A binder for this site on a type II toxin-antitoxin PemK/MazF family toxin, from a Gammaproteobacteria bacterium, faced a mixed chemical problem. Lysines, arginines and aspartates lay among aliphatic side chains and exposed backbone groups, so covering nonpolar surface had to be reconciled with satisfying charges and hydrogen bonds. No design here was made or assayed; all structures and binding effects are predictions.

Target sequence: MPLLYQPKPGSIVICDFRGYVAPEMVKTRPVVVLAKSPTHPQLLTVVPISTTQPVPALACHIQLTTSPIPGKVVTCWAKCDMVATVALSRLDRVKVGHRQYDVPTLNPAELTAIKAAVAAALGVP

Starting nanobody: EVQLQASGGGLVQPGGSLRLSCAASGIDIDDYFMSWYRQAPGKQREVVATIYIYDYTKYQDSVEGRFTISRDMAKNTVYLQMNSLKPEDTAVYFCNAEGLLSYDGEYWGQGTQVTVSS

Numbering is sequential along each chain, rather than by an antibody scheme. Every replacement was in the binder, and each step was compared with the parent, the leading design at that point.

## Step 1: Y52F

Y52 in CDR2 lay against target I69 and hydrogen-bonded to the backbone of target K95. Replacing it with phenylalanine was computed to be neutral, and the parent stayed. F52 kept the I69 contact without the bond, suggesting that the hydroxyl contributed little.

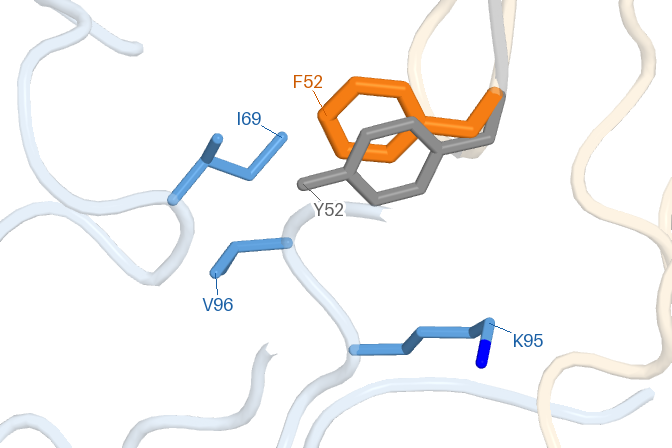
Y52F near target I69, K95 and V96, with the old side chain gray, the new one orange and target residues blue. Only one of the repeated predictions is pictured each time, with dashes for its possible hydrogen bonds; the text follows the consensus of the predictions, so the two can differ.

## Step 2: L101E and S102D

In CDR3, L101 touched target D16 and T28, while S102 touched target M1 and hydrogen-bonded to D92 through both backbone and side chain. The double replacement was a large predicted loss and was dropped. The variant could not be placed reliably. Repulsion between the new carboxylates and target D16 and D92 was a plausible cause, though neither replacement was isolated.

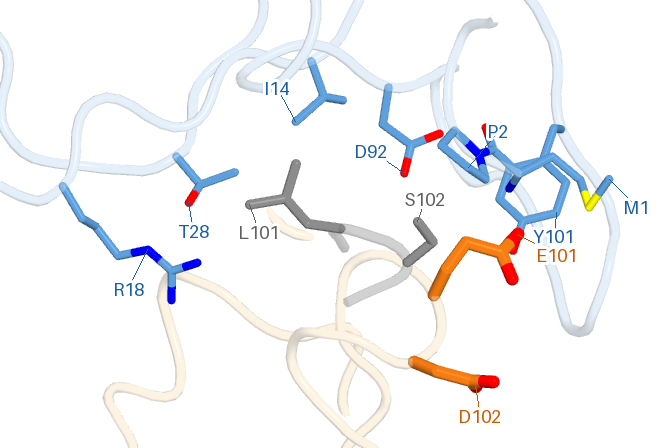
L101E and S102D laid onto the parent's pose, near target M1, T28 and D92.

## Step 3: Y56Q and D104Q

Y56 in CDR2 rested against target I69 and K72, and D104 in CDR3 formed a salt bridge with target R18. The variant was inferior by the score and was set aside. Q56 retained I69 and bonded to the K72 backbone, but Q104 found no lasting partner. Losing the ring, the salt bridge or both could have been responsible.

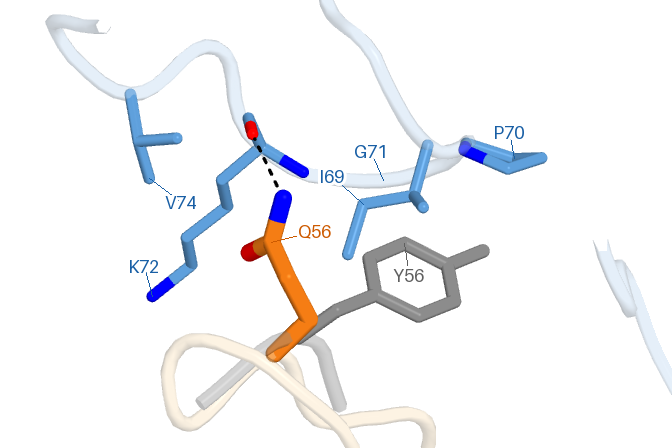
Y56Q beside target I69, K72 and V74.

## Step 4: Y103R

Y103 in CDR3 lay against target D16 and hydrogen-bonded to it. With arginine there, predicted binding was essentially unchanged, so tyrosine remained. R103 made a salt bridge with D16 and a bond to the target's S89 backbone, but its closeness to the positive target R18 may have canceled the benefit.

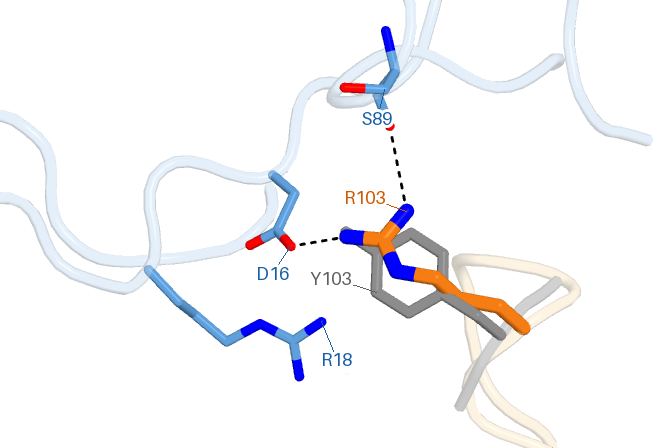
Y103R with target D16, R18 and S89.

## Step 5: D31N and Y54V

D31 in CDR1 bonded to the side chain and backbone of target T28. Y54 in CDR2 sat among target R29, P30, T51, P68, I69 and V74, bonding to the I49 backbone. This pair was computed to be unfavorable and was not kept. N31 retained only the side-chain bond, and V54 reached just T51 and I69. Valine probably left the pocket underfilled, although D31N may have shared the cost.

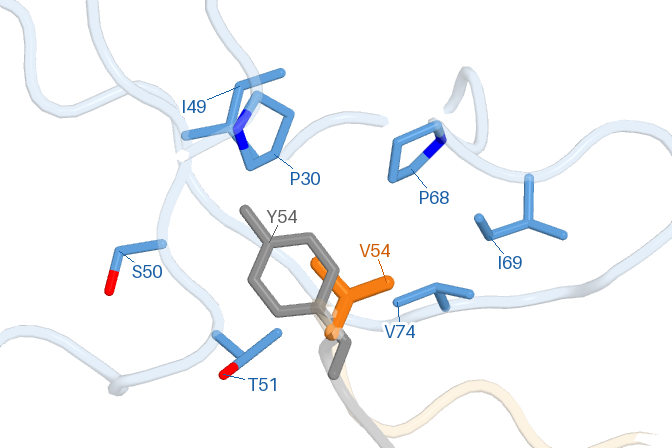
Y54V among target P30, I49, T51, P68, I69 and V74.

## Step 6: F33Y and E98L

F33 in CDR1 covered target K95, V96 and G97. Binder E98 in CDR3 formed a salt bridge with K95 and a hydrogen bond with target H98. The variant was expected to be a weaker binder, and the parent stood. Y33 only grazed K95, while L98 touched it without pairing its charge, a possible source of the loss.

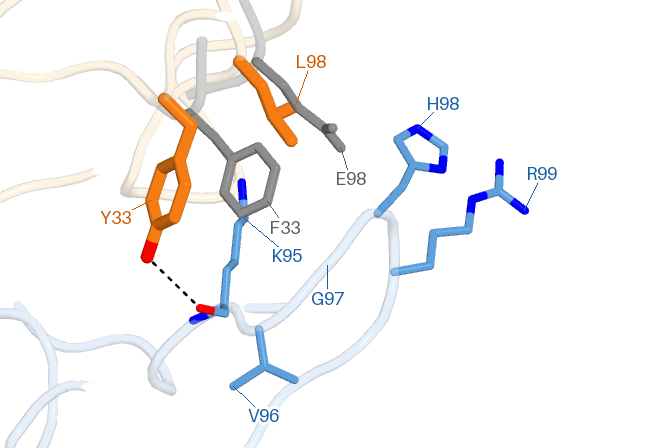
F33Y and E98L near target K95, V96, G97 and H98.

## Step 7: Y54F

Y54 occupied the pocket around target P30 and P68, bonded to the I49 backbone. By the model, the phenylalanine variant was about as likely to bind, and it was not adopted. F54 gave up that bond and the contacts with target R29 and V74 but lay against I49, so the ring appeared to matter more than its hydroxyl.

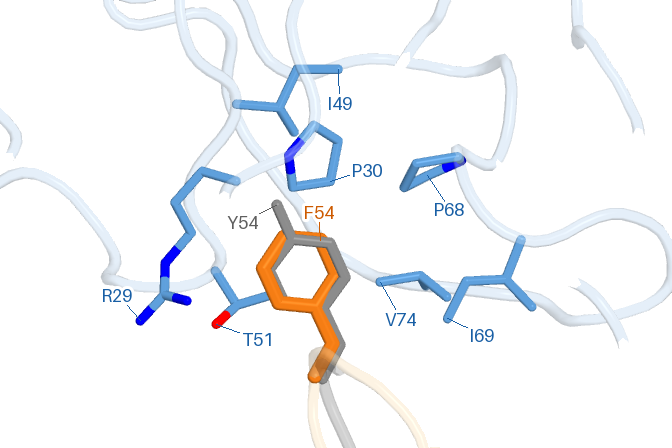
Y54F with target R29, P30, I49, P68 and V74.

## Step 8: F33Y

F33, which lay along target K95 to G97, was now replaced alone. The result was a predicted gain and became the parent. Y33 touched K95 and hydrogen-bonded to its backbone, while binder Y52 lost its own bond there. Framework residues Y37 and V47 reached target H98, and binder D31 traded some of its hold on target T28 for a salt bridge with R18. The new hydroxyl may have anchored a better fit, which pointed to E98L as the liability in step 6.

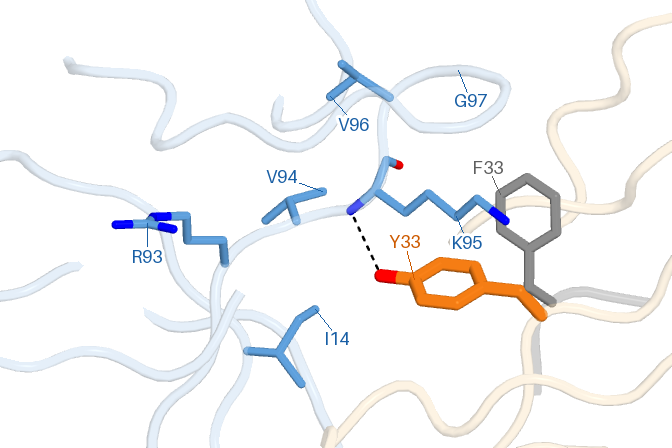
F33Y beside target V94, K95, V96 and G97.

## Step 9: S102L

In this parent, S102 touched target P2 and bonded to D92 through backbone and side chain. Leucine was computed to be strongly unfavorable and was discarded. L102 touched target M1 and kept only the backbone bond, and binder D31 lost its salt bridge. The target aspartate probably needed a polar partner here.

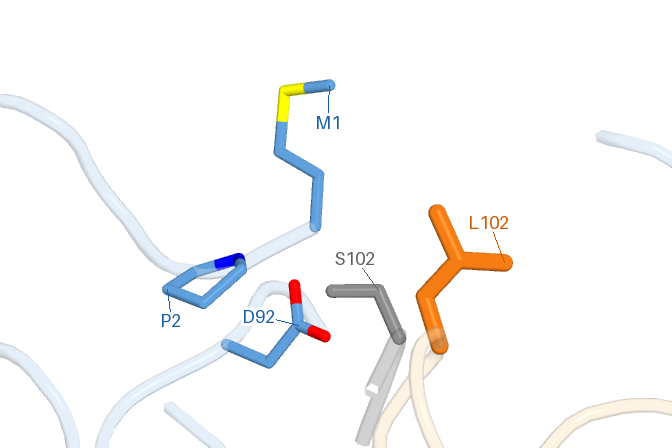
S102L with target M1, P2 and D92.

## Step 10: Y33T

Y33 lay against target K95 and bonded to its backbone. The threonine variant was far inferior by the score, so tyrosine stayed. T33 scarcely reached K95, and the framework contacts with target H98 disappeared. Threonine's hydroxyl was presumably on too short a side chain to substitute.

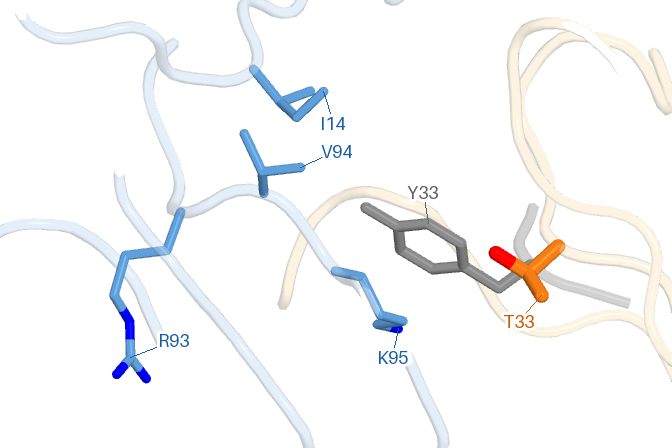
Y33T near target V94 and K95.

## Step 11: E98Y and Y103L

Binder E98 paired with target K95 and now bonded to target Y101, while binder Y103 bonded to target D16. By the model, replacing both made the nanobody much less likely to bind, and the parent was retained. No dependable binding arrangement emerged. Two charged target residues stood to lose their partners, but the effects could not be separated.

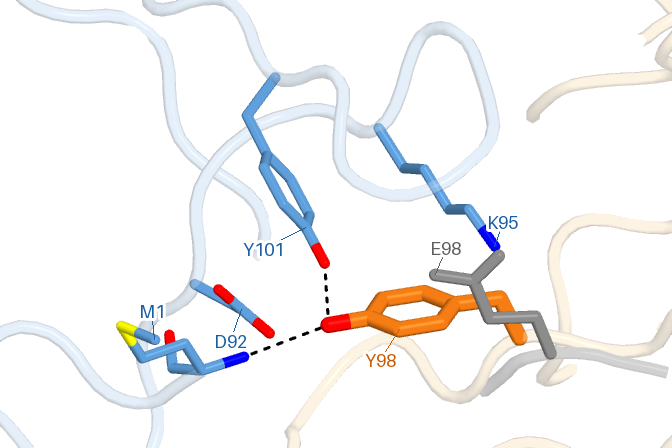
E98Y near target D92, K95 and Y101.

## Step 12: Y33H and L100Y

Y33 held the backbone of target K95, and L100 in CDR3 touched target I14 and T28. Together the replacements gave a large predicted loss and went no further. H33 touched K95 without the hydrogen bond, Y100 kept T28 but not I14, and the framework lost target H98. Either the shorter ring at 33 or the bulkier residue at 100 might have spoiled the fit.

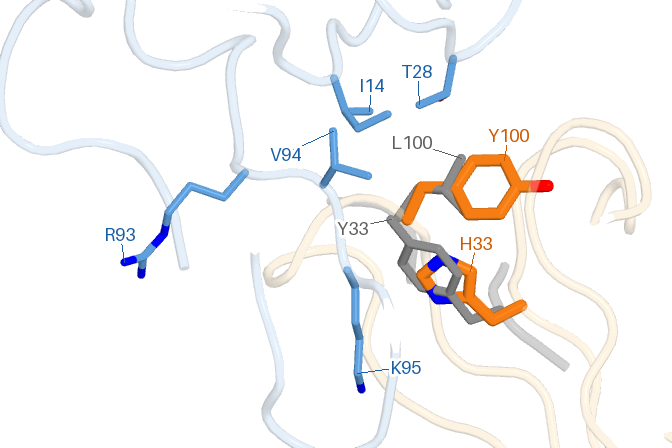
Y33H and L100Y with target I14, T28 and K95.

## Step 13: L100E

L100, lying against target I14 and T28, was replaced alone. The glutamate variant was expected to be a much weaker binder and was rejected. Its position on the target was uncertain, but pressing a carboxylate against isoleucine would likely have cost hydration with little in return.

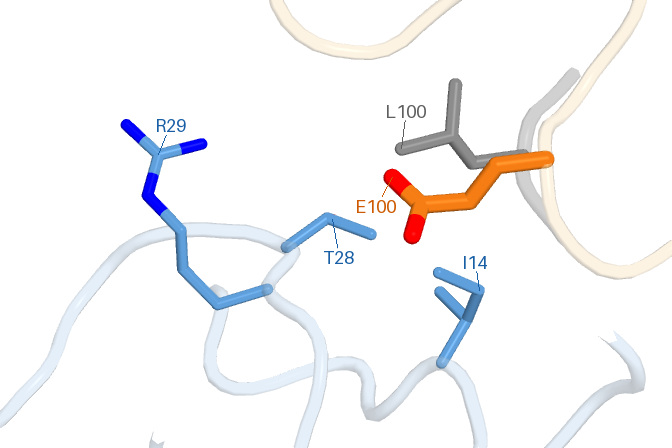
L100E laid onto the parent's pose, near target I14, T28 and R29.

## Step 14: Y54F

With Y33 present, Y54 touched target P30, I49, T51, P68 and V74 and still bonded to the I49 backbone. This time phenylalanine was computed to be favorable, and the variant became the parent. F54 lost the bond, kept the other contacts and added target C76, while binder D31 lost its salt bridge. The largely nonpolar pocket may have suited a plain ring in this pose; the contrast with step 7 showed that the benefit depended on context.

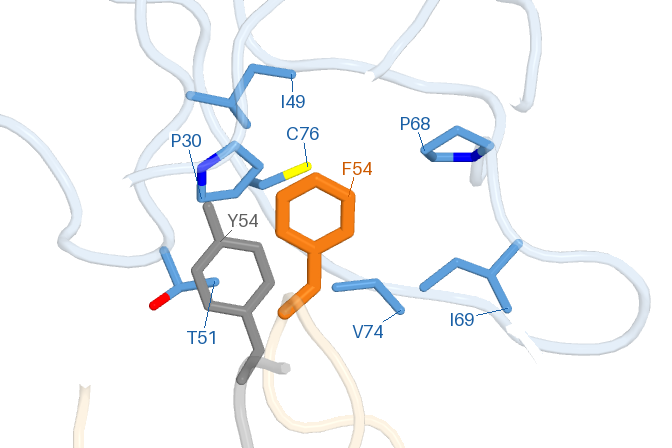
Y54F among target P30, I49, T51, P68, V74 and C76.

## Step 15: L100I and Y103R

L100 touched target I14 and T28, and Y103 bonded to target D16. The combination was a predicted loss and was left behind. I100 kept the same partners, R103 again paired with D16 close to target R18, and binder D28 lost its salt bridge with target K27. Since Y103R had been neutral earlier, isoleucine's branching was a suspect, but the parent had changed and the contacts did not settle the cause.

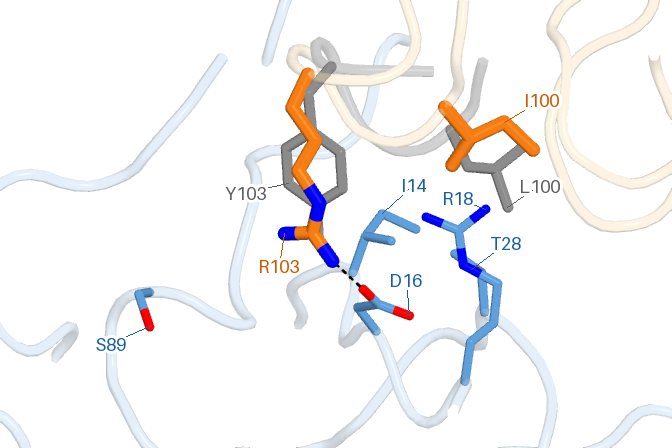
L100I and Y103R with target I14, D16, R18 and T28.

## Step 16: D31S and S102H

D31 by now only brushed target T28, while S102 still bonded to target D92. The variant was about level by the score, and the parent was kept. S31 remained marginal, whereas H102 preserved the backbone and side-chain bonds to D92 and touched target P2. Set beside leucine, this suggested that hydrogen bonding mattered more than small size at 102.

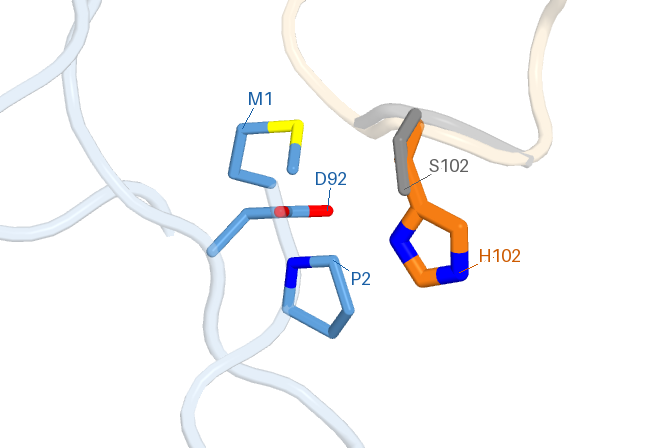
S102H with target M1, P2 and D92.

## Step 17: K58E and L101M

K58 in CDR2 bonded to the backbone of target V96, and binder L101 touched target I14, D16 and T28. This variant was expected to be a stronger binder and was carried forward. E58 formed a salt bridge with target K72 instead, and M101 kept leucine's partners while extending to target L91 and D92. Better charge pairing and a longer, flexible side chain were both plausible contributors, but neither was tried alone.

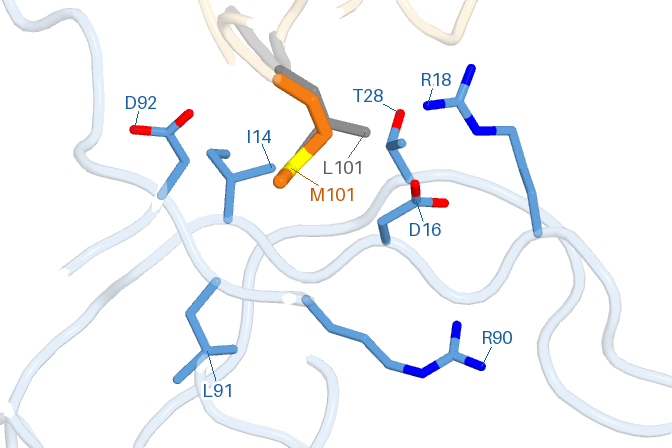
L101M among target I14, D16, T28, L91 and D92.

## What the predictions favored

The best design carried F33Y, Y54F, K58E and L101M. It was far superior to the start by the score, and its interface was predicted with confidence.

Final nanobody: EVQLQASGGGLVQPGGSLRLSCAASGIDIDDYYMSWYRQAPGKQREVVATIYIFDYTEYQDSVEGRFTISRDMAKNTVYLQMNSLKPEDTAVYFCNAEGLMSYDGEYWGQGTQVTVSS

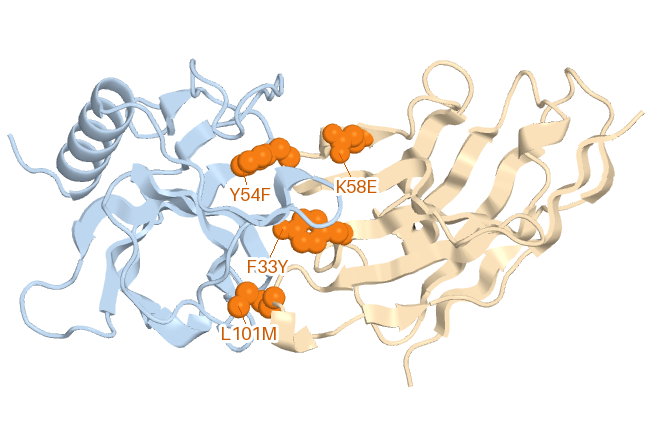
The final complex, with the target pale blue, the binder pale orange and side chains differing from the start as orange spheres.

The predictions favored tyrosine at binder position 33, long enough to reach the target's K95 backbone, and an aromatic ring at 54, preferably phenylalanine once Y33 was present. In CDR3 they favored leucine at 100 against target I14, a nonpolar residue such as methionine at 101, and a hydrogen-bonding partner for target D92 at 102. Tyrosine at 103 served target D16, with no predicted advantage from arginine.

Acidic binder residues belonged opposite the target's positive charges: D28 and D30 by K27 and R29, E58 by K72, E98 by K95, and D104 by R18, although none was assessed alone. The clearest things to avoid were a short side chain at 33, glutamate at 100 and leucine at 102. Paired replacements also cautioned against shrinking 54, removing the charge at 98, or placing acids at 101 and 102 beside the target's own aspartates.